The target is a redoxin domain-containing protein from Comamonadaceae.

Target sequence: MKRRPFLASLLLGASAWLWPSLALSTRLGQIVPPFTLNDSNGRPVSLSDFQGRIVVLEWINPTCPFVNKHYQGNVQAMQAEFIRRGVVWLSIYTMRDDHPHYHTPPQLGRWLAAQKARPTAALIDEYGQLARALGVRVAPSVYIIDTRGVLAYAGGIDNIASTRVSDIQYATNFVRQALGELLTGQAVSIPASQAYGCAIHFPPSSS

Starting binder sequence: QEEEEEDDDFEFEFEFDDEDEEDGEELKEEAKELLKQFYKENGYKPGPFRFYFPSLKDFEHFLKNFKQ

Here is the predicted structure of the unmutated complex.
């Protein structure tokens, strides 16, 4: 067996167990449930707005050094290339608003502009509902939805868990590989990976 | 909504998928000191930071590169 059985997760006073692997395996290959979230300007954006297109869901956190590693040009280059080829790129922000590093929607928009990032939209996962539905626990994480609405990739951007920008050129970029395969009508050869980065600090569920 | 230990000290946690490799505790303590210094120097407020690595080896690689 090659999969970690909770991967050192412990019950409650412990890190989450079951969560990444089980949630990932129950979603990969399935239709992604519909969602609507407000963008950083307060306008609603629905997954159904992009029916028939490849959609990237990229989890971001402005204060995470692993996210910032990839925002030294790597994410920006991927956005520019794949959006030009018809991909929808949605940057997703999931963070509880009482965290010291929380960014309001306008602050998030300003951060993206300062990075010279140009996603199709930046969406606020205000109650953590999207991250919870897909089992997302780490930023950066990428979830790629194919033209049929099926989750075709879930995991990290690449395979070198560091904060060094110079490592990017030597890594296997899972996102570029998956998008290239989908755009040419091929199956995604590496449909899952284990992400590295900063844990998501979930907002309380709305209740 | 308060997390535990939200006072002025930083709180760092490190999570690995292969945590049965026991020798990480000294590395975790070293990493906490280095990251505390780094975040203070860059003006981050205290608060919980939790990092996830696929393996202890990936964590060792991160820490060595961070110390340069």
């Amino acid at each position: 067996m090659k999969r970690r059985p909770f991967l050192a997760s412990l019950l409650l006073g412990a890190s989450a167990w079951l969560w990444p692997s089980l949630a990932l395996s129950t979603r990969l290959g399935q239709i992604v449930p519909p969602f609507t979230l407000n963008d950083s300007n307060g306008r609603p954006v629905s997954l159904s707005d992009f029916q028939g297109r490849i959609v990237v869901l990229e989890w971001i956190n402005p204060t995470c050094p692993f996210v910032n590693k990839h925002y030294q040009g790597n994410v920006q280059a991927m956005q520019a290339e794949f959006i030009r080829r018809g991909v929808v790129w949605l940057s997703i922000y999931t963070m509880r608003d009482d965290h010291p590093h929380y960014h309001t929607p306008p602050q998030l928009g300003r951060w993206l502009a300062a990075q010279k990032a140009r996603p199709t939209a930046a969406l606020i996962d205000e109650y953590g509902q999207l991250a919870r539905a897909l089992g997302v626990r780490v930023a950066p994480s990428v979830y790629i939805i194919d033209t049929r609405g099926v989750l075709a990739y879930a995991g990290g951007i690449d395979n070198i868990a560091s904060t060094r920008v110079s490592d990017i050129q030597y890594a296997t970029n899972f996102v570029r590989q998956a998008l290239g395969e989908l755009l040419t009508g091929q199956a995604v050869s590496i449909p899952a990976s284990q992400a590295y980065g900063c844990a998501i600090h979930f907002p309380p569920s709305s209740s | 909504q308060e997390e535990e230990e939200e006072d002025d000290d930083f709180e760092f946690e490190f999570e690995f998928d292969d945590e049965d490799e026991e020798d990480g505790e000294e590395l975790k303590e070293e990493a906490k000191e280095l990251l505390k210094q780094f975040y203070k120097e860059n003006g981050y407020k205290p608060g919980p930071f939790r990092f996830y690595f696929p393996s202890l080896k990936d964590f060792e690689h991160f820490l060595k590169n961070f110390k340069q």

All structures and binding effects described here are computed, not measured.

## Step 1: Asp17, Phe49 and Phe51

What does Asp17Leu + Phe49Leu + Phe51Ala do to the binder? The combination is predicted to impair binding and is dropped. Originally, loop residue Asp17 grazes target Gln194, while in strand 2 Phe49 rests on target His101 and Phe51 on target Pro65, Phe66 and Cys198. The variant cannot be placed reliably. Losing the Phe51 ring from that hydrophobic patch is a plausible cause, but the edits cannot be judged separately.

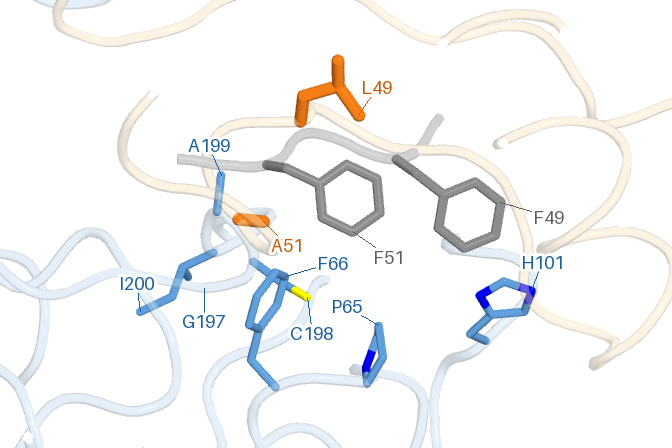
Phe49Leu + Phe51Ala overlaid on the earlier pose near target Pro65, Phe66, His101 and Cys198, with old side chains gray, new ones orange and target residues blue. Dashes in these pictures mark polar contacts in a single prediction; the discussion ignores those that don't recur across predictions.

## Step 2: Lys45

How does the binder fare with Lys45Tyr? It is predicted to bind worse, so lysine stays. This loop residue lies against target Pro100 and hydrogen-bonds through its backbone to target His101. Tyrosine yields no dependable pose, perhaps because a rigid ring fits less easily than a flexible chain.

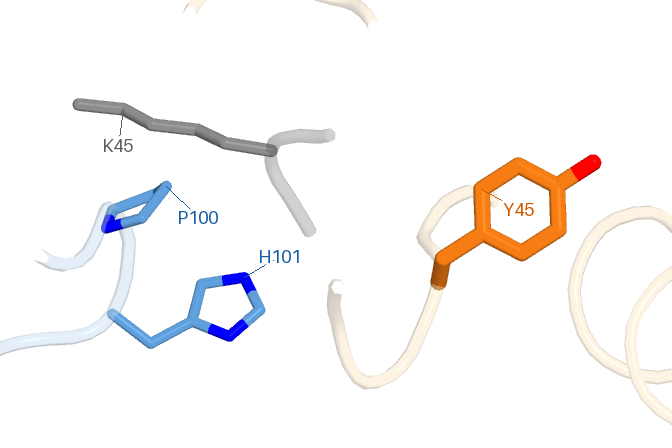
Lys45Tyr overlaid on the earlier pose beside target Pro100 and His101.

## Step 3: Arg50

What follows from Arg50Gln in strand 2? The modelled interface deteriorates, and the edit is discarded. Binder Arg50 pairs backbone to backbone with target Ala199 and also leans on it. Glutamine could make the same backbone bond, yet its pose is uncertain, suggesting that arginine's length or charge matters.

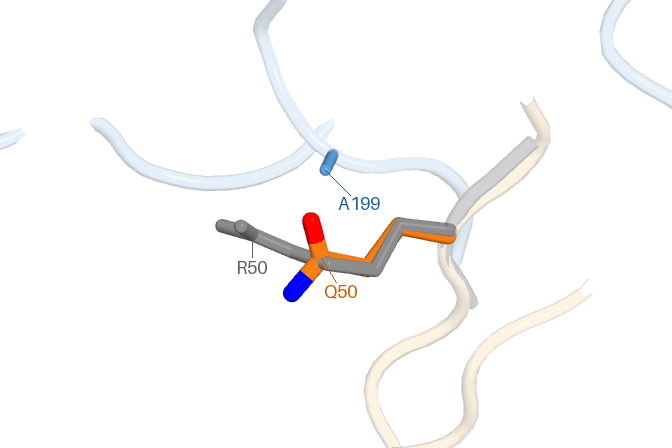
Arg50Gln beside target Ala199.

## Step 4: Phe62

What is the effect of Phe62Thr in helix 3? It is predicted to destabilize the complex and is not kept. Binder Phe62 sits against target Phe66 and Thr163. Small, polar threonine probably cannot replace that aromatic surface, and no trustworthy pose emerges.

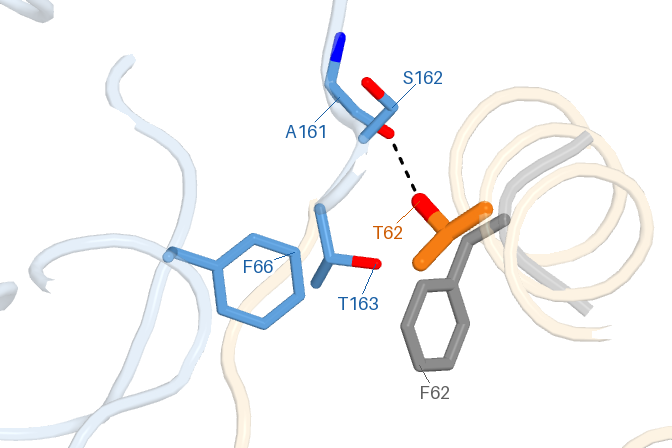
Phe62Thr near target Phe66 and Thr163.

## Step 5: Phe66

Further along helix 3, what does Phe66Asn do? The modelled interface improves, and this variant becomes the working design. The binder's Phe66 has no lasting contact with the target, whereas asparagine hydrogen-bonds to target Thr163. A polar group seems better suited to this spot than an unengaged hydrophobic ring.

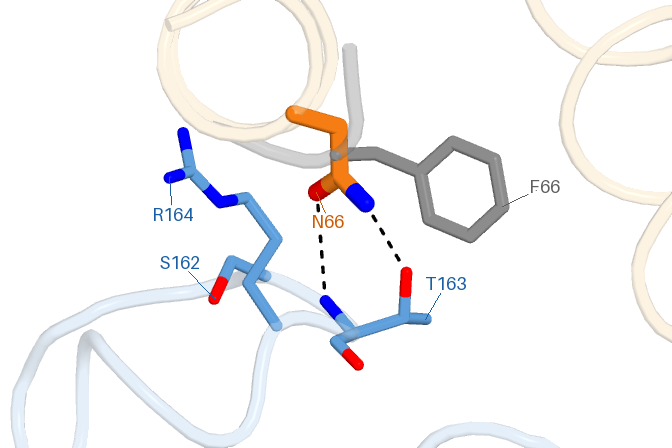
Phe66Asn near target Ser162, Thr163 and Arg164, with the old binder overlaid on the new pose.

## Step 6: Tyr52

How does Tyr52Phe in strand 2 compare with the working design? It is a far poorer predicted binder, so tyrosine remains. Binder Tyr52 lies against target Arg137 and Val138 and pairs its backbone with target Gly197. Phenylalanine leaves the pose unresolved. The edit removes only a hydroxyl with no evident hydrogen bond here, so the contacts do not explain the loss.

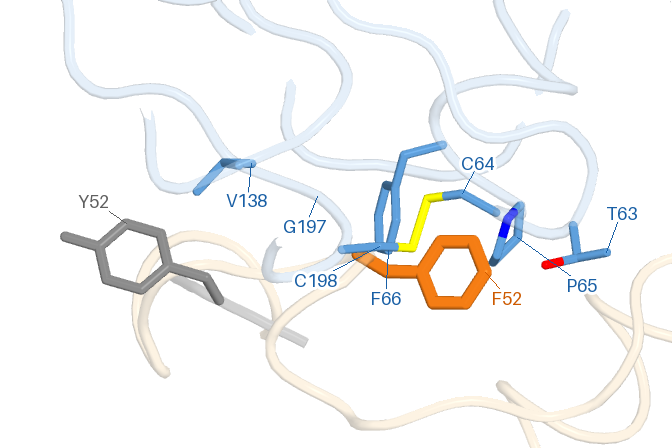
Tyr52Phe overlaid on the earlier pose near target Val138, Gly197 and Cys198.

## Step 7: Phe38

What happens with Phe38Trp in helix 2? The edit is predicted to stabilize the complex and joins the working design. Binder Phe38 contacts only target Pro65, while tryptophan also reaches target Thr63 and Asn68. Its larger ring system probably covers this surface more fully.

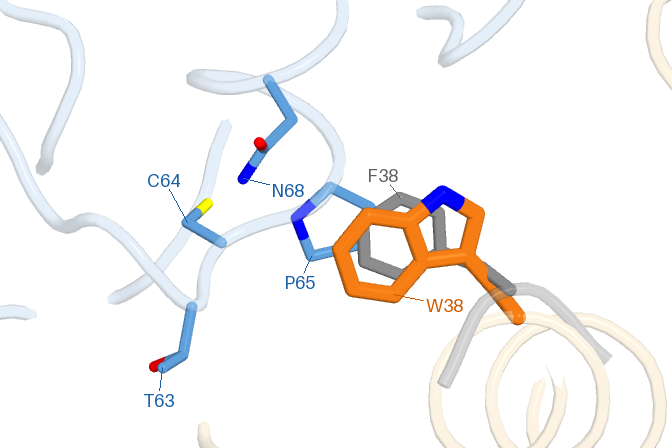
Phe38Trp beside target Thr63, Cys64, Pro65 and Asn68.

## Step 8: Tyr52

With Trp38 in place, what does Tyr52Phe do? Predicted binding is essentially unchanged, and the working design keeps tyrosine. Binder Tyr52 now hydrogen-bonds to target Arg137 and touches target Ala195. Phenylalanine gives up both but retains the packing against Arg137 and Val138 and the backbone pairing with Gly197. The hydroxyl appears dispensable here, and the contrast with step 6 suggests that an edit's effect depends on the rest of the binder.

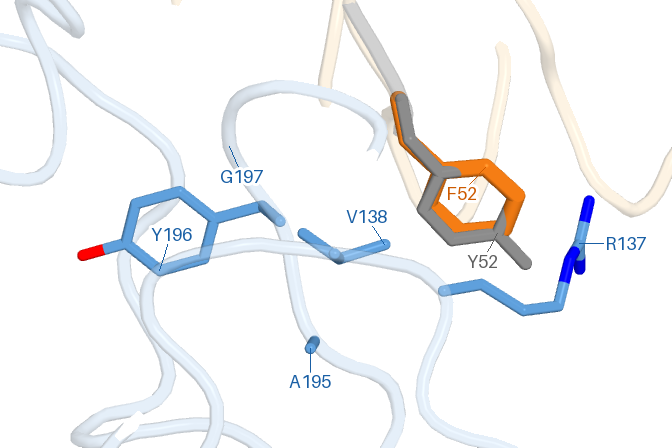
Tyr52Phe among target Arg137, Val138, Ala195 and Gly197.

## Step 9: Tyr39, Tyr44 and Tyr52

What comes of Tyr39Ile + Tyr44Val + Tyr52Asp? The variant is predicted to bind much worse and is set aside. Binder Tyr39, in helix 2, hydrogen-bonds to the backbone of target Thr63 and rests on Pro65. Loop residue Tyr44 bonds to the backbone of target Pro62 and contacts Thr63 and His101, while Tyr52 covers target Arg137, Val138 and Ala195. The variant has no reliable placement. Removing so much aromatic surface probably hurts, though no single edit can be blamed.

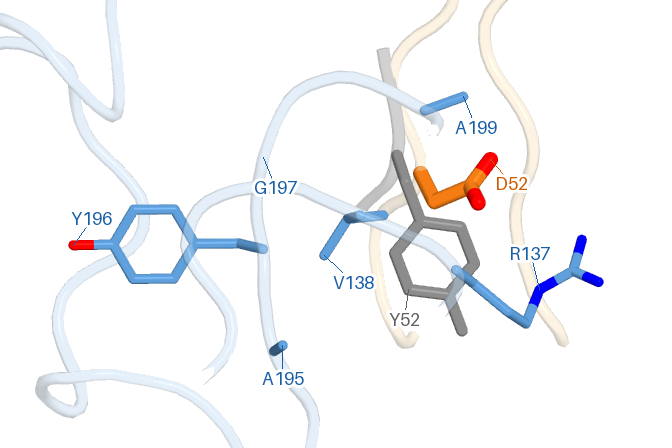
Tyr52Asp near target Arg137, Val138, Ala195 and Gly197.

## Step 10: Tyr52, Asn66 and Gln68

How does Tyr52His + Asn66Ser + Gln68Asn turn out? It gives a better predicted binder, and all three edits are carried forward. Binder His52 keeps target Val138 and the Gly197 backbone pairing but lets go of Arg137 and Ala195. Ser66 loses the hydrogen bond to target Thr163, only brushing it and Arg164. Terminal Asn68, like glutamine before it, skims target Arg164. Elsewhere, binder Arg50 gains a hydrogen bond to target His201. That may contribute, but the gain cannot be assigned to one edit.

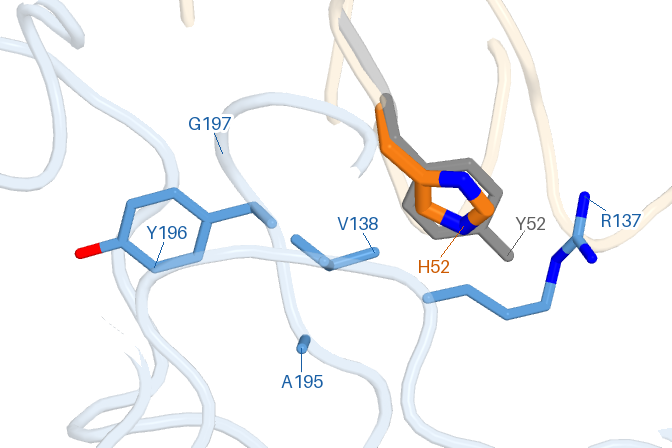
Tyr52His near target Arg137, Val138 and Gly197.

## Step 11: Leu35

What does Leu35Tyr do in helix 2? The modelled interface deteriorates sharply, so leucine stays. Binder Leu35 only grazes target Pro65, whereas tyrosine presses against Pro65 and Thr163. Elsewhere, binder Asp17, Tyr39 and Pro48 gain contacts with target Gln194, His101 and His201, respectively. However, Pro48 leaves target Pro100, and Arg50 loses its bond to His201. The bulky ring may shift the binder into a poorer fit despite the added contacts.

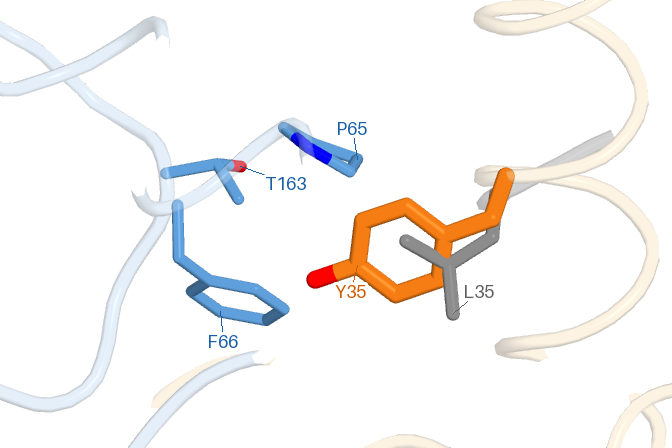
Leu35Tyr beside target Pro65, Phe66 and Thr163.

## Step 12: Asn68

What does Asn68Gln change at the binder's C-terminus? Predicted binding stays about level, and asparagine is retained. The longer glutamine turns a glancing contact with target Arg164 into a hydrogen bond. At a chain end, which is often mobile and exposed to water, such a bond may be worth little.

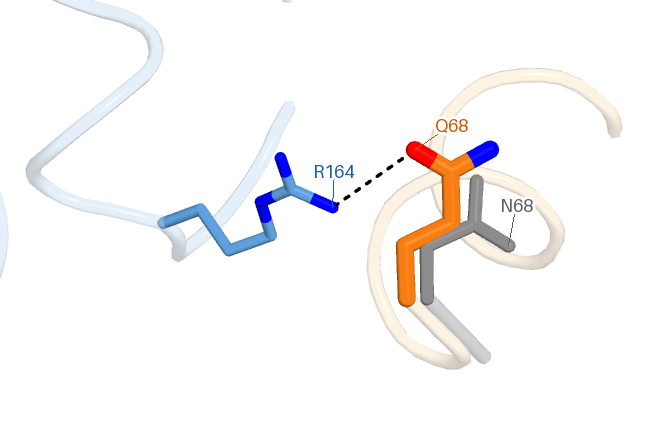
Asn68Gln beside target Arg164.

## Step 13: His52

How does the binder respond to His52Leu? The edit is predicted to impair binding and is left out. Leucine preserves the contact with target Val138 and the Gly197 backbone pairing, and adds packing against Arg137, but binder Arg50 loses its bond to target His201. A flat ring may suit this site better than a branched chain, although step 6 shows that a ring is no guarantee.

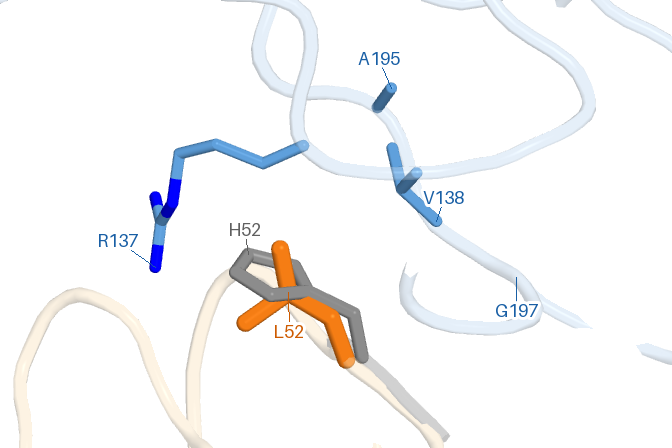
His52Leu among target Arg137, Val138, Ala195 and Gly197.

## Step 14: Tyr39

What is the result of Tyr39Asn in helix 2? It is predicted to destabilize the complex severely, and tyrosine is kept. Binder Tyr39 combines a hydrogen bond to the target Thr63 backbone with packing on Pro65. Asparagine, which gives no credible pose, can form hydrogen bonds but probably lacks the reach and surface to do both jobs.

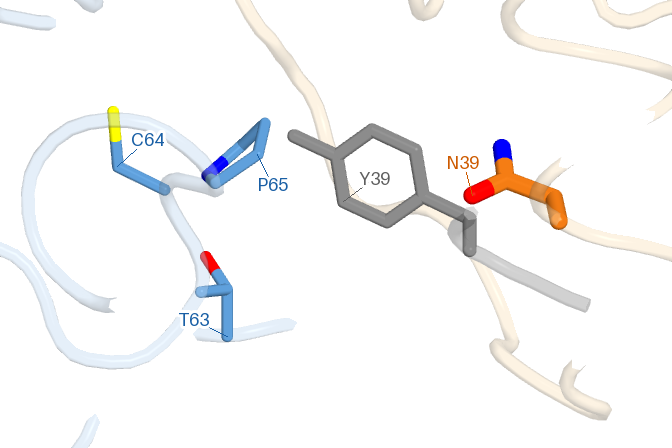
Tyr39Asn overlaid on the earlier pose beside target Thr63, Cys64 and Pro65.

## Step 15: Phe49

What does Phe49Glu do in strand 2? The variant is predicted to bind better and becomes the working design. Binder Phe49 rests on target His101, whereas glutamate hydrogen-bonds to target His201, which Arg50 releases. Binder Tyr39 now contacts His101, Trp38 reaches target Cys64, and Ser66 bonds to target Thr163. The carboxylate seems a good partner for histidine, and removing the ring may let the helices settle closer.

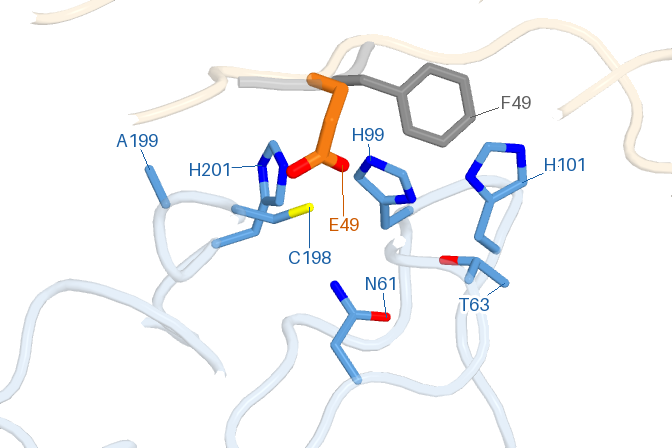
Phe49Glu near target His99, His101 and His201.

## Step 16: Gly47

What about Gly47Ile, in the loop before strand 2? It makes a poorer predicted binder, so glycine remains. Binder Gly47 lightly touches target Pro100 and His101, and isoleucine packs against both as well as His99. However, binder Pro48 loses its backbone bond to His99, and Tyr39 loses its bond and packing with target Thr63. The added bulk probably pushes these neighbors out of position.

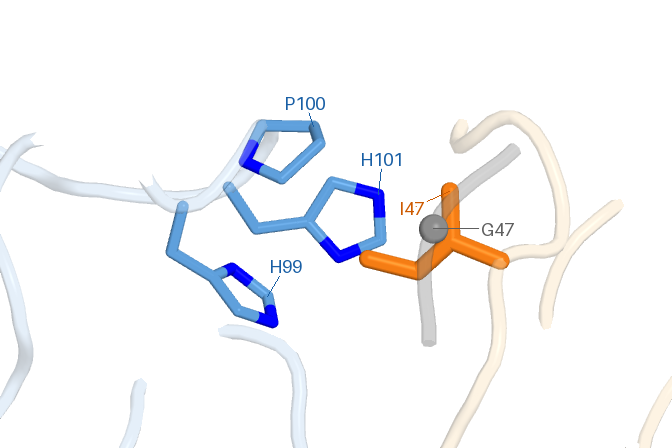
Gly47Ile beside target His99, Pro100 and His101.

## What this target wants

The best design comes from step 15 and carries Phe38Trp + Phe49Glu + Tyr52His + Phe66Ser + Gln68Asn. It is predicted to bind far better than the starting binder, and its interface is modelled with confidence.

Final binder sequence: QEEEEEDDDFEFEFEFDDEDEEDGEELKEEAKELLKQWYKENGYKPGPERFHFPSLKDFEHFLKNSKN

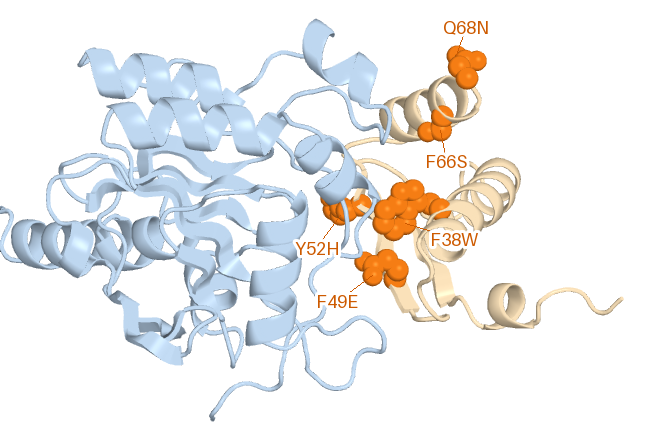
The final complex, with the target pale blue, the binder pale orange and side chains that differ from the start as orange spheres.

The predictions favor a binder strand that pairs with the target backbone, Arg50 with Ala199 and His52 with Gly197. Aromatic side chains flank this pairing: binder Trp38 and Tyr39 cover target Thr63 and Pro65, while binder Phe51 and Phe62 meet target Phe66. Position 52 appears to prefer a ring beside target Val138.

Around that core, the models favor polar partners: glutamate at binder position 49 for target His201, and asparagine or serine at 66 for target Thr163. Binder Asp17, never edited alone, forms a salt bridge with target Arg137 in the final model.

The predictions argue against shrinking binder Tyr39 or Phe62, replacing Arg50 with glutamine, or putting bulky side chains at 35, 45 or 47. Extra contacts seem to help only when the existing fit survives.